The target was a DNA binding protein from unclassified Caudoviricetes, possibly just one domain of it.

Target sequence: MSEQTPYPQNRRLADARDDILTVHEFLDWCESQDIVLATPDDRDRLVKISEDTVTLVERSFGIDSAAVEAERRAMLESLRRPA

Starting nanobody (numbered sequentially, not by an antibody scheme): QVQLVESGGGSVQAGGSLRLSCAASGQTSSIRSVGWFRQAPGKEREGVAALFLYYDVPYYADSVKGRFTVSLDNAKNTVYLQMNSLKPEDTALYYCAAAIRWYRRALLEDNYDYWGQGTQVTVSA

Predicted complex (target, then binder):
Amino acid sequence: MSEQTPYPQNRRLADARDDILTVHEFLDWCESQDIVLATPDDRDRLVKISEDTVTLVERSFGIDSAAVEAERRAMLESLRRPA
Amino acid sequence: QVQLVESGGGSVQAGGSLRLSCAASGQTSSIRSVGWFRQAPGKEREGVAALFLYYDVPYYADSVKGRFTVSLDNAKNTVYLQMNSLKPEDTALYYCAAAIRWYRRALLEDNYDYWGQGTQVTVSA
């Protein structure tokens, strides 16, 4: 019953949008300075992340990008249903 | 790489409404935001409204807040500017512009990479 609100991932995204945009501007700045994000592998060597920026930033706000897309698809299908 | 075409301009009496369209083509997946700008005769071009497309975050100049609304039709790659309660002071050439990087200051024209040719809006008293 915690899912009474339809499209909870899109709701979380909407609530965080201004903060998310600030983080994106910072990451674009990092890119312009040749600053990259990396994580250690199993041998503690730093490996540049392969995750795309939108997915990464949304995940840091507790938002699953795949769920956002699935919810958007469901929204569109609900508007196109025959009467 | 990105082409923008404005439409929907015209003449209307004060208090009327118009809806402008900005149709995007080319590498549209690179667009982060679309902005609407206007230039009245003898004045500098100014930001009016902007929309961050993926996140659906609008920004408005104070002079148009509550009267103008920006929105996106993803299926048509088209951004709209709905202009209500128009005033003679809104008379200007209106441009849409697209940015391919993330900038919080959405109404600064220097942040926009691609520009349309403009559509005229004339509001008579």
């Amino acid at each position: 019953m915690s899912e009474q609100t339809p499209y909870p991932q899109n709701r979380r995204l909407a609530d965080a949008r201004d903060d998310i945009l600030t983080v994106h501007e910072f990451l674009d700045w990092c890119e312009s300075q040749d600053i990259v994000l990396a994580t250690p592998d199993d041998r503690d060597r730093l490996v540049k992340i392969s995750e795309d920026t939108v997915t990464l930033v949304e995940r840091s706000f507790g938002i699953d990008s795949a769920a956002v897309e699935a919810e958007r698809r469901a929204m569109l299908e609900s508007l196109r249903r025959p009467a | 790489q990105v082409q923008l075409v404005e439409s929907g301009g015209g003449s209307v009496q004060a208090g009327g409404s118009l809806r402008l369209s900005c149709a995007a083509s080319g590498q549209t997946s690179s667009i982060r935001s679309v902005g609407w700008f206007r230039q009245a005769p003898g004045k500098e071009r100014e930001g009016v409204a902007a929309l961050f497309l993926y996140y659906d975050v609008p920004y408005y100049a104070d002079s148009v807040k509550g009267r103008f609304t920006v929105s996106l039709d993803n299926a048509k790659n088209t951004v709209y500017l709905q202009m209500n309660s128009l005033k003679p002071e809104d008379t200007a050439l209106y441009y849409c512009a697209a940015a391919i990087r993330w900038y919080r200051r959405a109404l600064l024209e220097d942040n926009y990479d691609y520009w349309g040719q403009g559509t005229q809006v004339t509001v008579s008293a």

All structures and effects on binding described here were predicted by computer rather than measured.

The first mutant was Y55→I in CDR2. The binder's tyrosine lay against target L13, R17, I20, L21 and H24, hydrogen bonding to H24 and, through the backbone, to R17. With isoleucine there, predicted binding dropped, and the starting design remained the current lead. The mutant could not be placed reliably, but a short aliphatic side chain probably could not replace the ring and its hydroxyl.

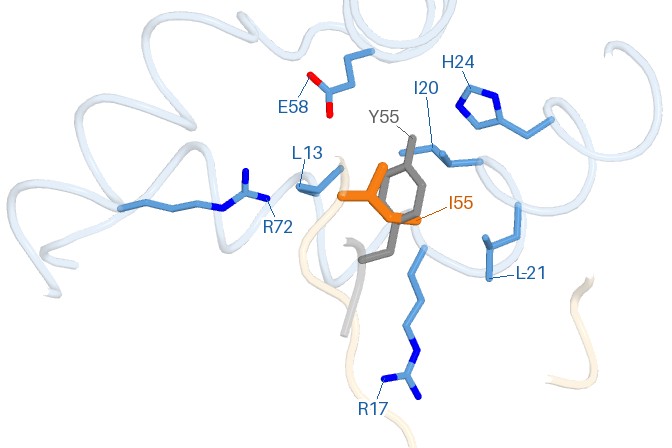
Y55→I among target residues including L13, R17, L21 and H24, with the old side chain gray, the new one orange and the target blue. Throughout, dashed lines are the polar contacts of just the one model drawn; the text follows the consensus of the predictions, so the two can differ.

Next came Y54→R + Y103→D. Binder Y54 rested on target V54 and E58 and hydrogen bonded to E58, while Y103 in CDR3 only grazed target E25. The pair was predicted to benefit binding and became the current lead. R54 formed salt bridges with target E58 and E69, while D103 stayed peripheral. Binder Y55 gained a hydrogen bond to target E58, and binder R104 traded contact with target L21 for a salt bridge to E25. A positive charge between two glutamates seemed the likeliest explanation, though this mutant did not separate the two mutations.

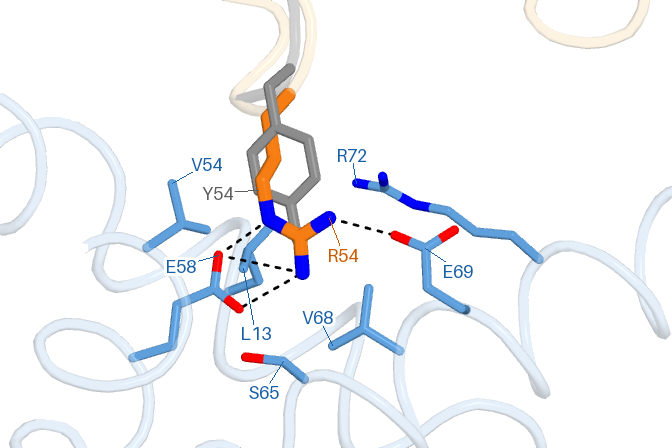
Y54→R beside target V54, E58, E69 and R72.

R104→H replaced the CDR3 arginine that now paired with target E25. Applied to this binder, it was predicted to be neutral and was not kept. Histidine sat against target E25 and D28 and hydrogen bonded to D28. Binder R32 gained a salt bridge to target D52, while binder Y55 lost hold of target H24, so gains and losses may have cancelled.

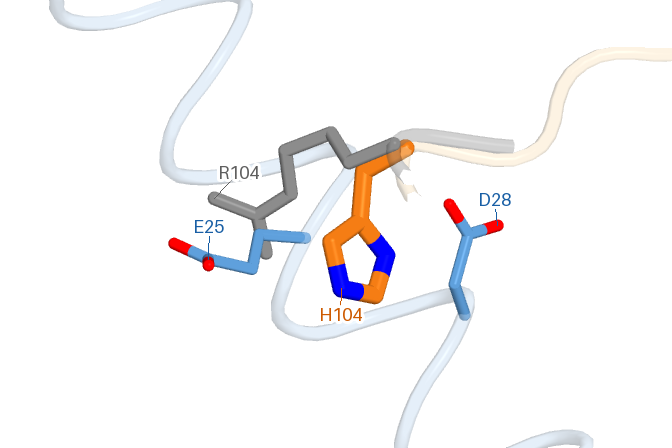
R104→H with target E25 and D28, the old binder overlaid on the new pose.

R54→N changed the residue bridging target E58 and E69. Predicted affinity was severely compromised, and arginine stayed. No trustworthy pose emerged, but a short, neutral amide presumably could not stand in for either salt bridge.

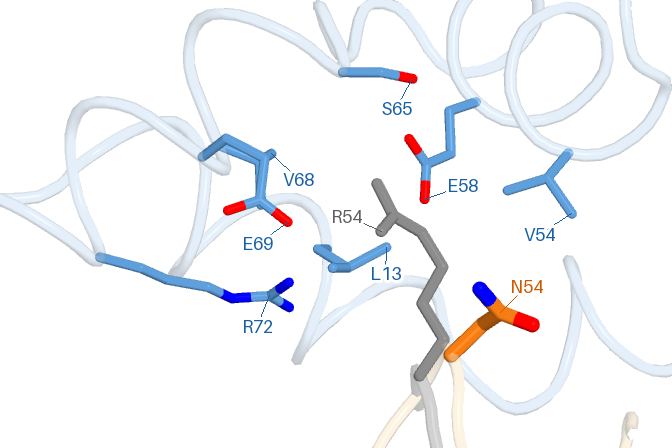
R54→N near target V54, E58, E69 and R72.

In V57→Y + R101→K, the binder's valine had been touching target R17 and L21, and its arginine had just brushed target D28. Modelled binding held steady, so the current lead stood. Y57 kept both of valine's contacts, suggesting room for a ring, and K101 lay at the fringe near target E31. Binder W102 and R104 lost hydrogen bonds at no evident net cost.

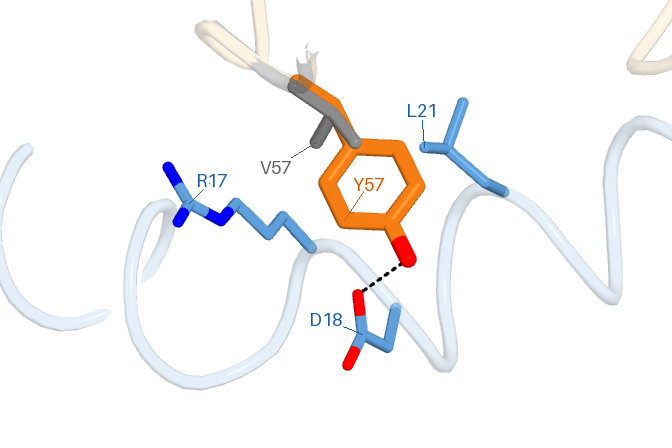
V57→Y with target R17, D18 and L21.

Y55→F + W102→N altered two binder aromatics. Y55 hydrogen bonded to target H24 and E58, while W102 covered target L21, H24 and D28 and also bonded to H24. Relative to the current lead, the pair was computed to be detrimental and was dropped. F55 kept its other packing partners but lost H24 and the bond to E58, and N102 made no bond to H24. Either mutation could have been responsible.

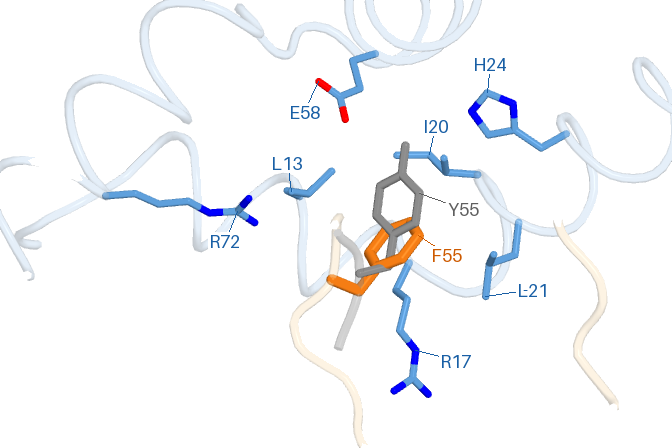
Y55→F amid target L13, R17, I20, L21, H24 and E58.

R54→W put a large aromatic in place of the arginine that lay on target V54 and paired with E58 and E69. It was predicted to harm binding and was set aside. Its placement was too uncertain to read contacts from, but the result suggested that bulk was no substitute for charge.

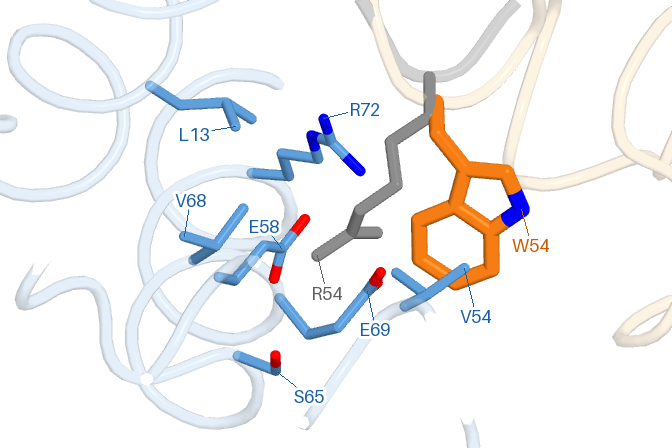
R54→W alongside target V54, E58, V68 and E69.

R104→S shortened the side chain that formed a salt bridge with target E25. Predicted affinity improved, making this the current lead. Serine nestled against E25 and hydrogen bonded to target D28. Binder R32 reached target D52 and V54, and binder R54 bonded to the backbone of target S65, although binder F52 and Y55 drew away from target L21 and H24, respectively. A small residue may have let the loops resettle, but histidine had made similar contacts with no benefit, so the explanation was incomplete.

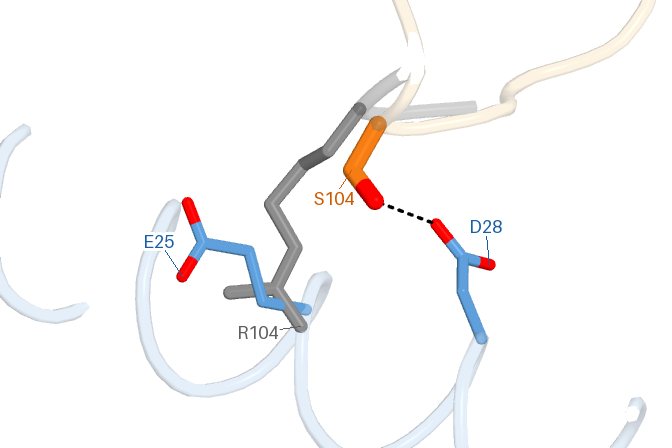
R104→S with target E25 and D28, the old binder overlaid on the new pose.

R54→L + V57→D changed both the binder's partner for target E58 and E69 and its valine against target R17 and L21. Modelled binding fell sharply, and neither mutation was kept. There was no dependable pose. Leucine could not form the salt bridges, and aspartate may have been ill suited beside L21, but their shares of the loss were unknown.

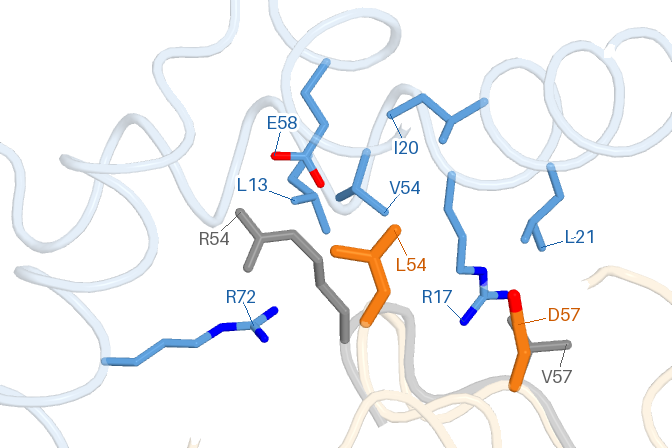
R54→L + V57→D overlaid on the earlier pose, with target R17, L21, V54 and E58.

In R32→I + W102→R, the CDR1 arginine had been contacting target D52 and V54, and the tryptophan had lain across target L21, H24 and V54. Against the current lead, the combination was predicted to be detrimental and was discarded. I32 hardly reached the target, and R102 gave up the tryptophan's contacts for a salt bridge to target D28. That new charge pair apparently did not repay the combined losses.

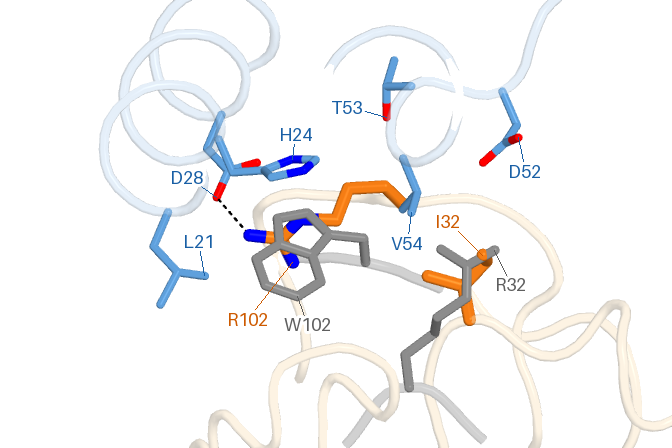
R32→I + W102→R with target L21, H24, D28, D52 and V54.

R54→Y restored the starting residue where arginine engaged target E58, E69 and the backbone of S65. On this binder, the reversal was predicted to weaken binding, so R54 remained. Tyrosine packed broadly against target L13, V54, E58, V68 and R72 and hydrogen bonded to E58, but made no salt bridges. As a single mutation, it supported the idea that charge mattered more here than packing.

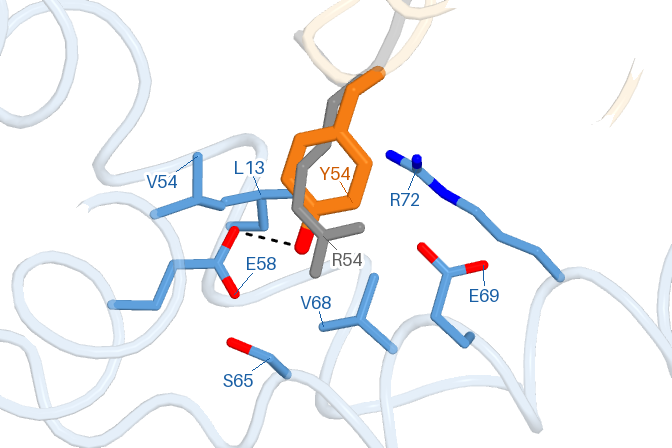
R54→Y among target L13, V54, E58, V68, E69 and R72.

L53→M + D56→E involved two CDR2 residues that only skimmed target R72 and R17, respectively. Computed affinity was essentially unaltered, and the current lead stayed. The new side chains were just as marginal, which probably explained why these conservative swaps mattered so little.

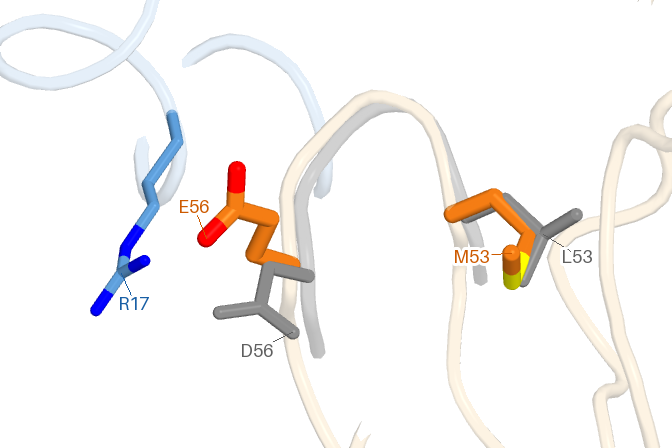
L53→M + D56→E near target R17.

V57→L lengthened the binder side chain resting on target R17 and L21. Predicted binding went down, and valine was retained. Leucine kept L21 but lost R17, and binder Y55 lost its own contact with L21. Since the larger tyrosine had been tolerated in a double mutant, shape seemed a likelier cause than size.

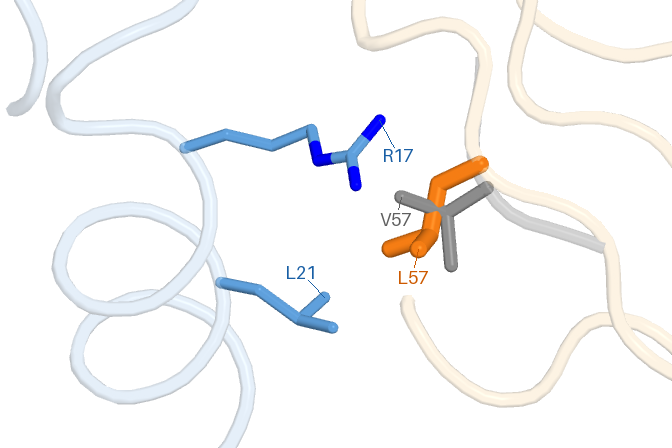
V57→L beside target R17 and L21.

In F52→I + S104→R, the phenylalanine had only glancing contact with target L21, while the serine touched target E25 and bonded to D28. The pair was predicted to be strongly beneficial and took over as the current lead. I52 packed against L21. R104 recovered its salt bridge to E25, lay along target L21 and T22, and hydrogen bonded to T22 and the backbone of D18. Binder Y55 regained target H24, while binder R32 let go of target D52 and V54. Serine had beaten arginine when F52 was present, so isoleucine may have allowed the arginine a better fit, though F52→I was never tested alone.

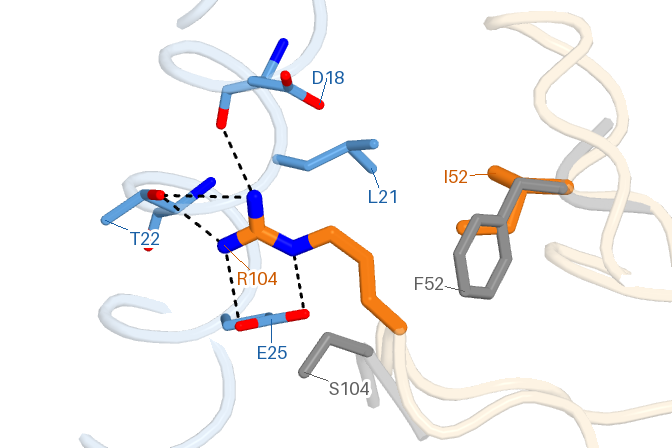
F52→I + S104→R with target D18, L21, T22 and E25, the old binder overlaid on the new pose.

R54→P + Y55→S replaced the arginine paired with target E58 and E69 and the tyrosine seated among target L13, R17, I20, L21, H24 and E58. This mutant was predicted to bind far more weakly and was rejected. It gave no reliable pose. Losing both charge and ring was a plausible cause, and proline may also have distorted CDR2.

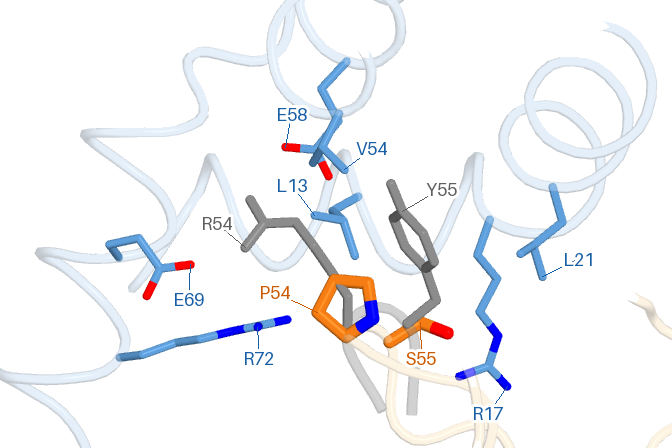
R54→P + Y55→S overlaid on the earlier pose, with target R17, L21, E58 and E69.

Y55→F + D103→G removed the hydroxyl from the tyrosine bonded to target H24 and E58, along with a negative charge close to target E25. Predicted affinity was compromised, and the current lead was kept. F55 lost H24 and E58, and G103 scarcely met E25. Binder D56 and V57 also lost contacts with target R17, and binder R101 lost a salt bridge to target E31. The missing hydroxyl was a reasonable suspect, as both mutants containing F55 fared worse, but each carried a second mutation.

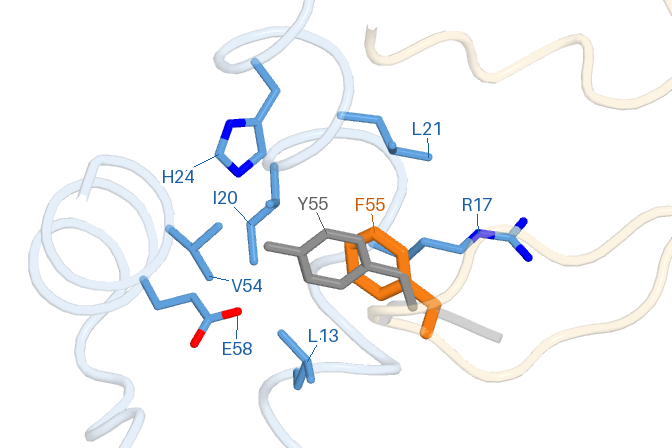
Y55→F with target L13, R17, I20, L21, H24 and E58.

The best design overall carried F52→I + Y54→R + Y103→D, with position 104 back at its original arginine. Its interface was modelled with confidence, and its predicted binding was far better than that of the starting nanobody.

Final sequence: QVQLVESGGGSVQAGGSLRLSCAASGQTSSIRSVGWFRQAPGKEREGVAALILRYDVPYYADSVKGRFTVSLDNAKNTVYLQMNSLKPEDTALYYCAAAIRWDRRALLEDNYDYWGQGTQVTVSA

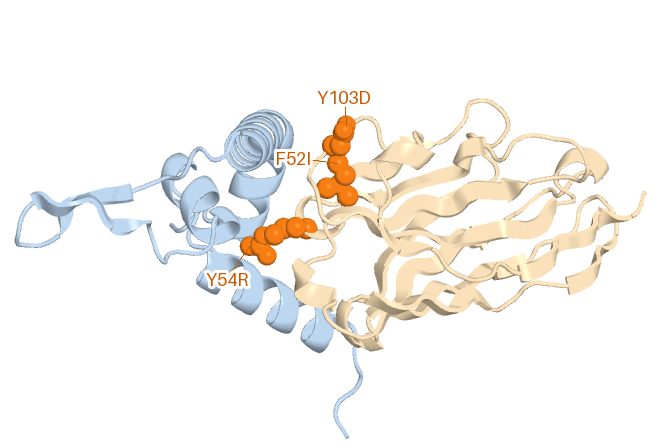
The whole final complex, with the target pale blue, the binder pale orange and side chains that differ from the start as orange spheres.

Overall, the predictions favored a binder that covered the target's surface around L21 and H24 and offered positive charges to the nearby glutamates. In CDR2, that meant arginine at 54 for target E58 and E69, and tyrosine at 55 to pack among target L13, R17, I20 and L21 while bonding to H24 and E58. Valine at binder position 57 supplied contact with target R17. In CDR3, the favored design kept tryptophan at 102 over target L21 and H24, with R101 facing target E31. Arginine at binder position 104 reached target T22 and E25 and did best alongside isoleucine at 52, whereas serine was preferred with F52.

The predictions disfavored uncharged residues at binder position 54, isoleucine at 55 and leucine at 57, as well as every combination that replaced Y55 or W102. Conservative swaps at the binder's peripheral positions 53 and 56 offered no predicted gain.